# Design review: a minibinder against an EscE/YscE/SsaE family co-chaperone

The target was a type III secretion system needle protein co-chaperone of the EscE/YscE/SsaE family, from Gammaproteobacteria. Its site combined a largely hydrophobic helical surface, edged with basic residues, and a stretch of loop near the N-terminus.

Target sequence: MARTERSFTSEIPDMTDVNDEPWFSTQQQLIDDERGVERDALLQKLADSARSVKRQMDAGVTPGEFARLDKLRLGLEAATDVVASVWRRHHPA

Starting binder, 85 residues: SLIKIIIYLFIPFLLQLGVSLSKLLKMYEALEKILSSKKYKSKEEMVKAIIKEFKKILGDDSELSDKEIKDTKNMVDRYFKELNQ

Computed backbone of the complex, before any changes:
Amino acid sequence: MARTERSFTSEIPDMTDVNDEPWFSTQQQLIDDERGVERDALLQKLADSARSVKRQMDAGVTPGEFARLDKLRLGLEAATDVVASVWRRHHPA
Amino acid sequence: SLIKIIIYLFIPFLLQLGVSLSKLLKMYEALEKILSSKKYKSKEEMVKAIIKEFKKILGDDSELSDKEIKDTKNMVDRYFKELNQ
């Protein structure tokens, strides 16, 4: 399945204008992060958290708790796409 | 949707709090509930609700710093700004 023309990032409000005030301090960190060091650190934290959620789901939980954890896991994965997209929009090639 | 994007941008903020997975889940669910609710007539009311729920979930672990409160206010302010566009 090709994903070259549509992406999750098309729903993100326009954050590419460098004159706009950041929404919050994490966005400012990504704006200042010319080498992608802070981006990579944040992506690692998100991945570690998603792994922890999956580990808890795999250890056995009630069906209700599984559904709640699964939603959080998907949110953490979506947040990785958002972080990467925000960084890229402020650091175009 | 806009609500989901705002929630996903909140997630790095939640991670920096360094809370347990159980508390992270509760805070994520509180955000989803509050941001999707139509009963908040002003951004100030929504901020108060978020801060109240976060303090309840954190319990005796820690208080929210001035920076964390400011970040919450800014994210909600931007959410209302985008809603009115």

At the start, binder helix 1 ran from the target's I12, W23 and F24 across A79 to K45 and L46. Helix 2 covered target V53, L69 and L72 and formed salt bridges with R68 and K71, while helix 4 lay against target P13, W23 and F24.

All structures and binding effects here were computed, not measured. Each trial made mutations in the template, meaning the best binder so far.

## The hydrophobic faces of helices 1, 2 and 4

Trial 1 tested the mutant L15K, L24I and L25A; predicted target binding was greatly diminished. In the template, L15 had rested against target K45 and L46, L24 against L72, and L25 against R68, L69 and L72. The mutant could not be placed reliably. Lost hydrophobic surface and a positive charge beside target K45 were plausible causes, but could not be separated.

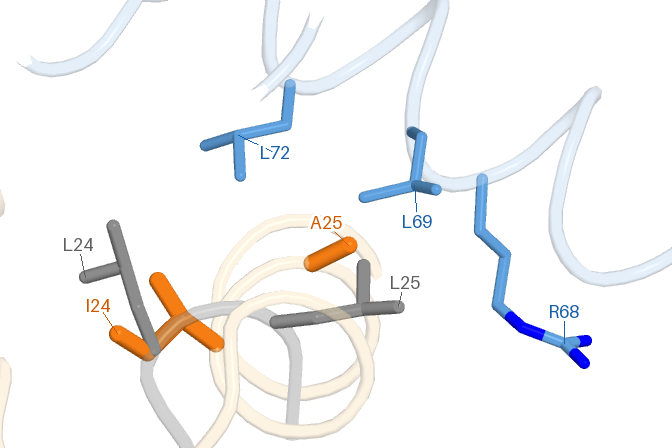
Binder mutations L25A and L24I near target R68, L69 and L72, with old side chains gray, new ones orange and target residues blue. Dashes in these pictures mark polar contacts in a single prediction; some don't hold up in repeat predictions, and the text doesn't count them.

Trial 2 looked at I11W, M75I and R78F, and the prediction was sharply reduced binding. Binder I11 had sat on target G75, L76 and A79, M75 on F24, and R78 on W23. Again no dependable bound arrangement emerged. Tryptophan may have been too bulky where the helices approached closely, although either other mutation could have contributed.

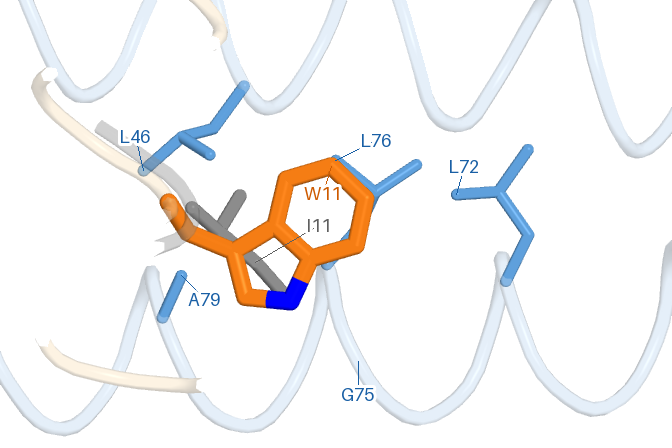
Binder mutation I11W with target L46, L72, G75, L76 and A79.

With I5F, L15V and T72I introduced in trial 3, the predicted affinity rose, and all three entered the template. Binder I5 had touched target F8, E11 and I12, whereas F5 lay against I12, P13 and M15. V15 kept the contacts with target K45 and L46, and position 72 had no stable partner before or after. Elsewhere, binder Q16 reached target L42, P12 exchanged target T26 for A79, and I6 and L9 lost target W23 and V82, respectively. The aromatic ring may have suited the nonpolar loop, but its contribution was not isolated.

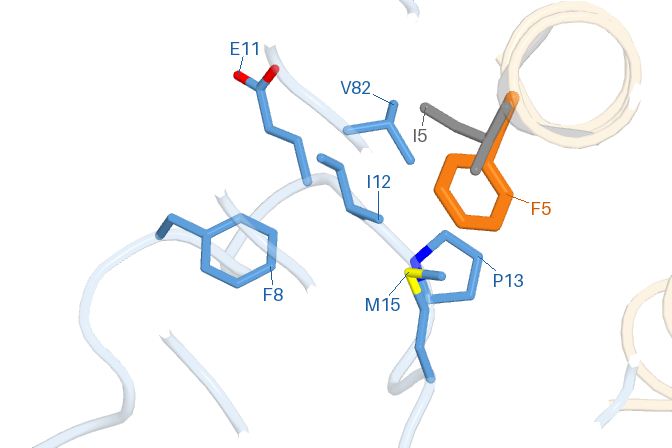
Binder mutation I5F with target F8, E11, I12, P13 and M15.

Given F5Y, V15P and Y28F in trial 4, the binder was expected to bind the target worse. Y5 lost its hold on the target loop, P15 only grazed target K45, and F28 added target G75 to K71 and L72. The binder shifted, bringing its I7 onto target G75, A78 and A79 while its Y8 and L9 lost contacts. Proline, which lacks a backbone NH, may have distorted helix 1.

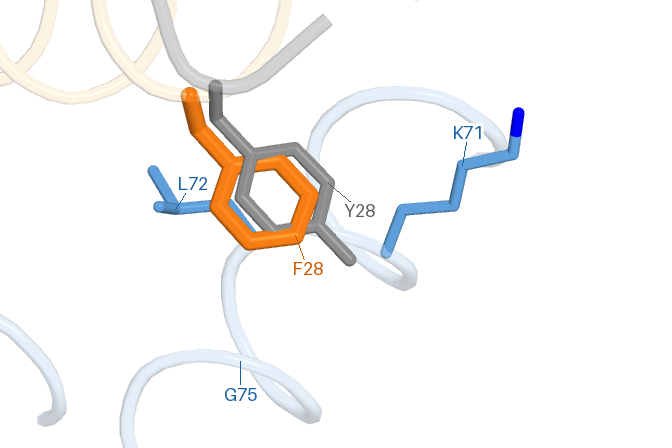
Binder mutation Y28F with target K71, L72 and G75.

The F5Y, L21F and M75E variant of trial 5, modelled in complex with the target, was seemingly a much weaker binder. Y5 retained target I12, P13 and M15, and F21 added target L69 to V53 and Q56. Binder position 75 moved from target F24 to W23. A carboxylate beside these aromatic rings may have been costly to desolvate, but the contacts alone did not explain so large a drop.

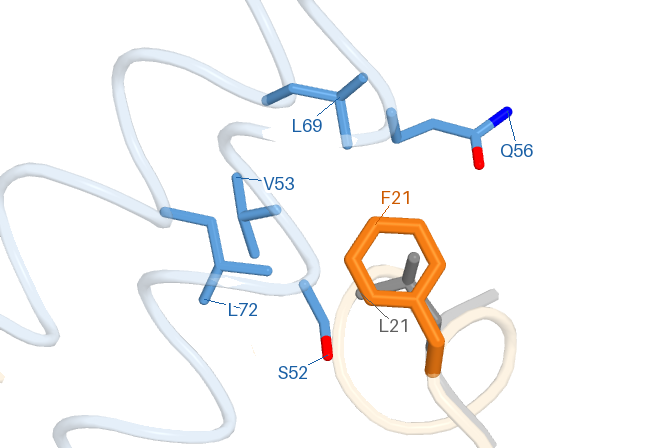
Binder mutation L21F with target V53, Q56 and L69.

## The charged rim

With E82L, in trial 6, the modelled binder appeared to bind about as tightly, and the template stayed unchanged. Leucine leaned on target P13 as glutamate had, suggesting that this contact did not depend on charge.

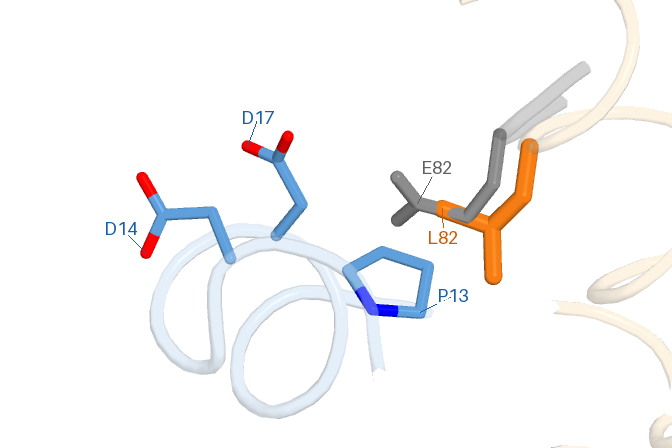
Binder mutation E82L with target P13, D14 and D17.

Trial 7 tested the mutant E82A; predicted binding was preserved. Alanine left target P13 and only brushed M15, while binder R78 gained a hydrogen bond to the target's M15 backbone and a salt bridge with its D20. Either these compensated or the original contact mattered little. The mutation was not kept.

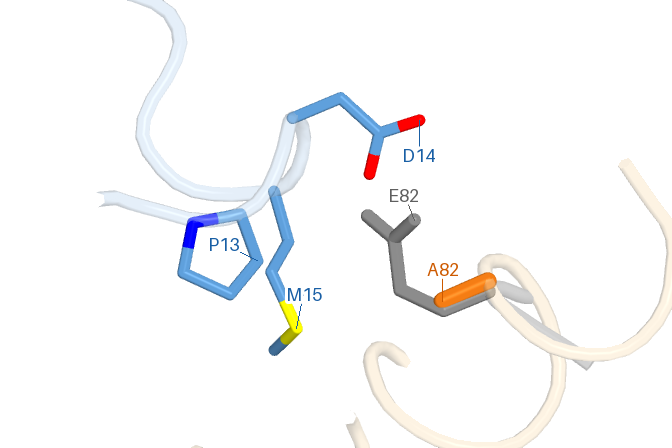
Binder mutation E82A with target P13, D14 and M15.

Trial 8 examined E29D, and the prediction was essentially no change in binding. The shorter aspartate kept the salt bridge with target R68 but no longer lay along that residue, so the extra packing seemed dispensable. The template retained E29.

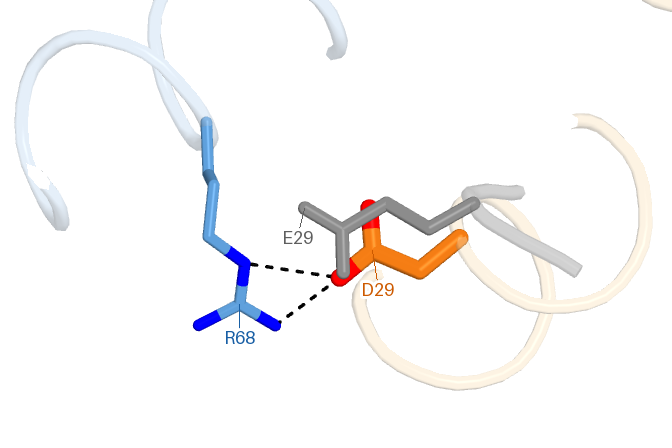
Binder mutation E29D with target R68.

With R78L introduced in trial 9, the computed affinity held steady. Arginine had rested on target W23, whereas leucine found no lasting contact. The arginine therefore seemed to offer little net benefit, though it remained in the template.

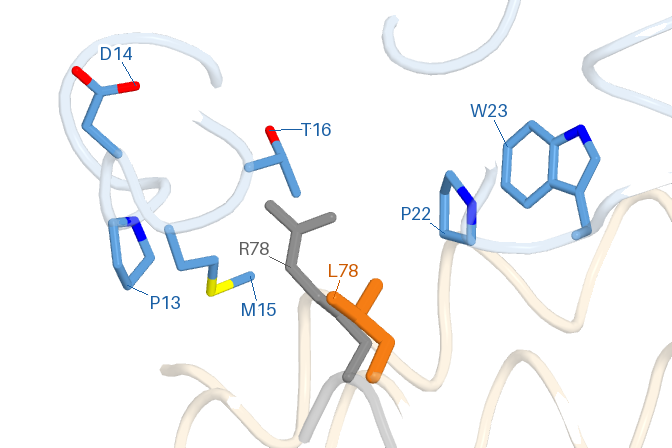
Binder mutation R78L with target M15, P22 and W23.

## Side-chain packing along helices 1 and 2

Given V15A in trial 10, the binder was predicted to bind worse. Valine had fitted against target K45 and L46, but alanine only skimmed these and S49. Since alanine generally favors helices, the likelier cause was lost packing against the target's leucine and the aliphatic part of its lysine.

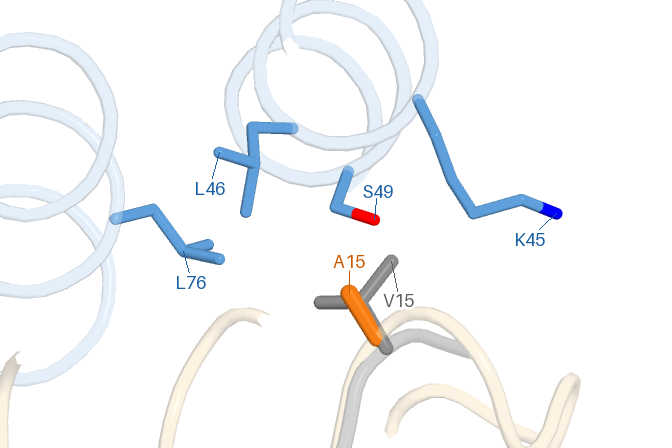
Binder mutation V15A with target K45, L46, S49 and L76.

The F5L, Y28M and E29Q variant of trial 11 was, as modelled, a weaker binder. L5 scarcely reached target I12 and P13 and lost M15. M28 still covered target K71 and L72, and Q29 touched target R68 without the salt bridge. Binder M75 gained target W23. The poorer loop coverage, the lost charge pair or the missing ring at position 28 could each have contributed.

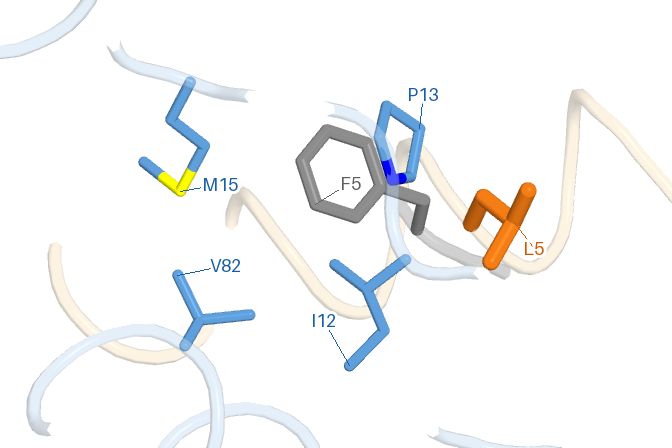
Binder mutation F5L with target I12, P13, M15 and V82.

With L21Q, in trial 12, the binder appeared in the prediction to bind just as tightly. Leucine had lain on target V53 and Q56. Glutamine sat against target S52 and V53 and hydrogen-bonded to S52, Q56 and the V53 backbone, while binder L9 gained target M15. The new bonds may only have repaid the cost of removing water from the amide. The template kept leucine.

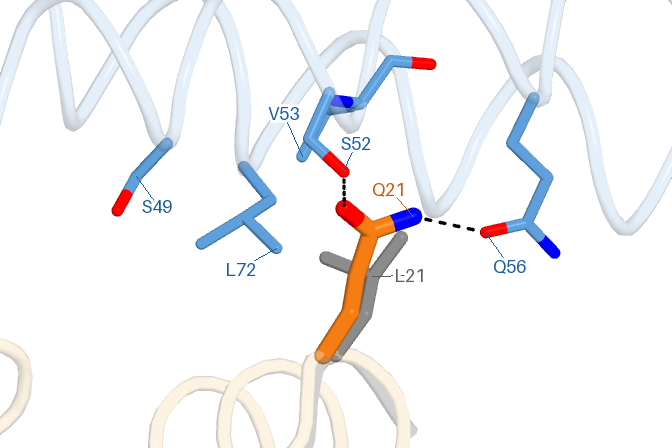
Binder mutation L21Q with target S52, V53 and Q56.

## Around the target's loops and the start of helix 1

Trial 13 tested the mutant N74Q; computed binding was preserved, and the template stood. Both amides lay against target W23, so the extra methylene apparently added nothing useful.

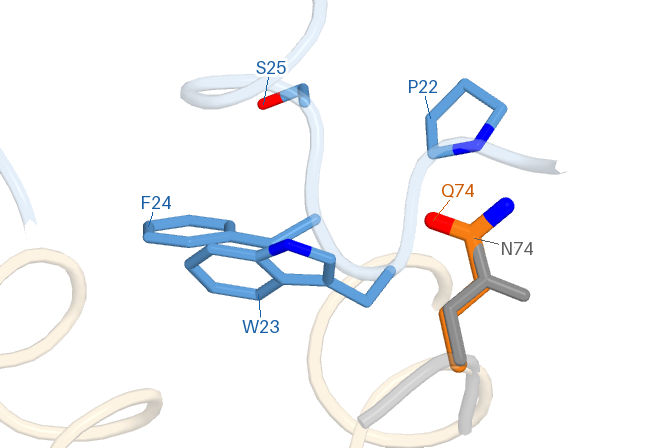
Binder mutation N74Q with target P22, W23, F24 and S25.

Trial 14 looked at L2V, which was predicted to do little to binding. Neither side chain held a consistent target contact, in keeping with a peripheral position. Valine was not carried forward.

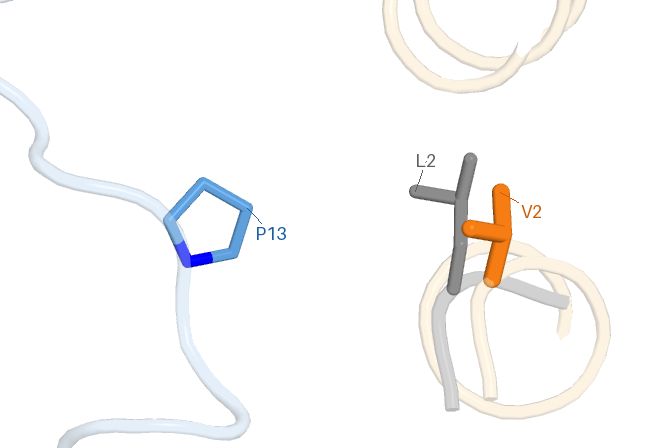
Binder mutation L2V with target P13.

With Y8W introduced in trial 15, the predicted affinity stayed level. Tyrosine had covered target G75 and A78, while tryptophan met only A78. The larger ring found no additional partner, and Y8 remained.

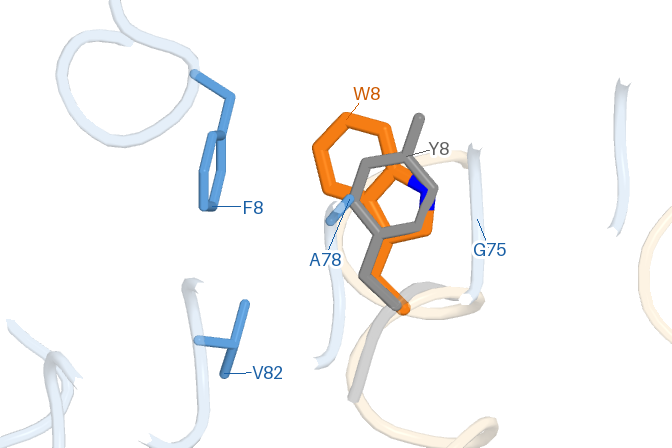
Binder mutation Y8W with target F8, G75, A78 and V82.

## The middle of helix 1, and helices 3 and 4

Given P12I in trial 16, the binder was expected to bind the target better, and this variant became the template. Proline had touched target L42 and A79. Isoleucine kept both and extended to target F24, V82 and V83. Binder F5 also gained target W23 and V82, and binder Y8 gained V82. The larger branched side chain probably filled this hydrophobic patch more completely, and restoring a backbone NH may have steadied helix 1.

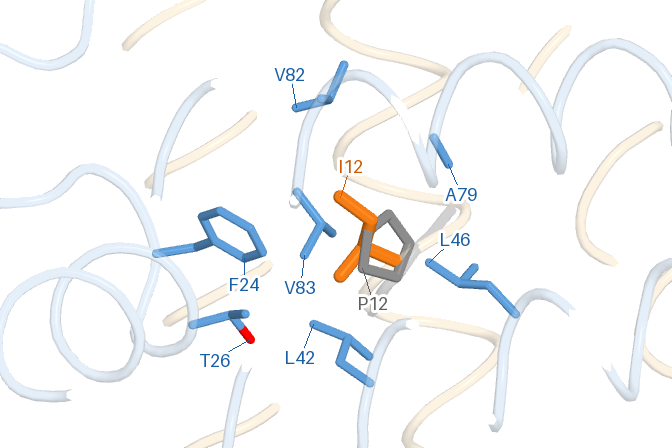
Binder mutation P12I with target F24, L42, A79, V82 and V83.

The E45K variant of trial 17, modelled with the target, was seemingly no different as a binder. This helix 3 position made no persistent target contact with either charge, which probably explained the indifference. The mutation was not retained.

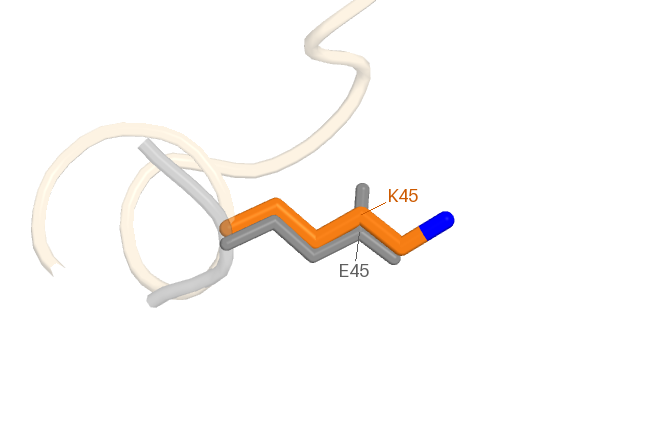
Binder mutation E45K, with no target residue near enough to be drawn.

With R78N, in trial 18, the modelled binder appeared to bind more tightly, and the mutation was kept. Asparagine rested on target W23 as arginine had. Binder F13 gained target F24 and binder E82 regained target P13, while F5 lost target V82. Leucine here had been neutral, though on an earlier template, so removing arginine was probably not the whole explanation. A compact polar residue may have let helix 4 settle against the loop, but the local contact did not establish this.

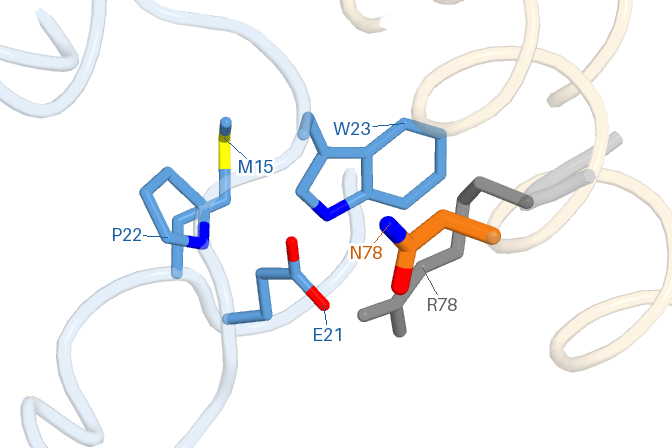
Binder mutation R78N with target M15, E21, P22 and W23.

## The interface as a whole

The best design came from trial 18 and carried I5F, P12I, L15V, T72I and R78N. It was predicted to bind far better than the starting binder, with a confidently modelled interface.

Final sequence: SLIKFIIYLFIIFLVQLGVSLSKLLKMYEALEKILSSKKYKSKEEMVKAIIKEFKKILGDDSELSDKEIKDIKNMVDNYFKELNQ

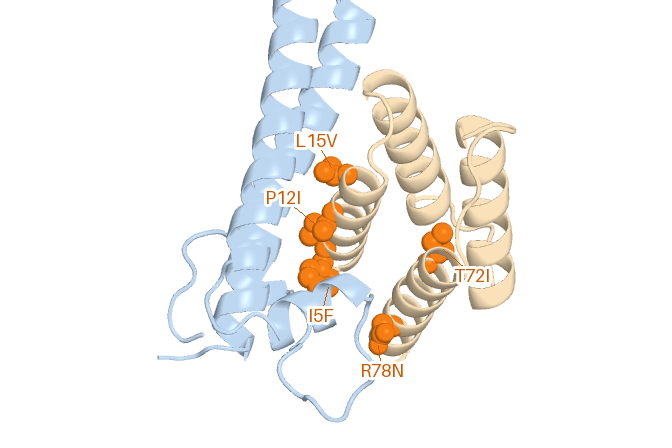
The final complex, with the target pale blue, the binder pale orange and side chains that differ from the start as orange spheres.

The predictions favored a continuous hydrophobic face on binder helix 1. The clearest evidence supported isoleucine at position 12, reaching target F24, L42, A79, V82 and V83, and a side chain of at least valine's size at position 15, against target K45 and L46. Phenylalanine at position 5, on the target loop, and isoleucine at position 11 were supported only by combined mutations.

On helix 2, the favored design kept L24, L25 and Y28 around target L72, with E29 and E32 paired to target R68 and K71. On helix 4, it placed M75 on target F24, D71 in hydrogen bonds with target S25, and asparagine, preferred over arginine, at position 78 against target W23. Binder positions 2, 8, 21, 29, 45, 74 and 82 tolerated the single mutations tried without predicted gain.

The predictions argued against proline in the middle of helix 1 and alanine at position 15. Less certainly, because these changes came in groups, they disfavored leucine or tyrosine at position 5, a bulky ring at position 11, trimming the helix 2 leucines over target L72, and charges at binder positions 15 and 75.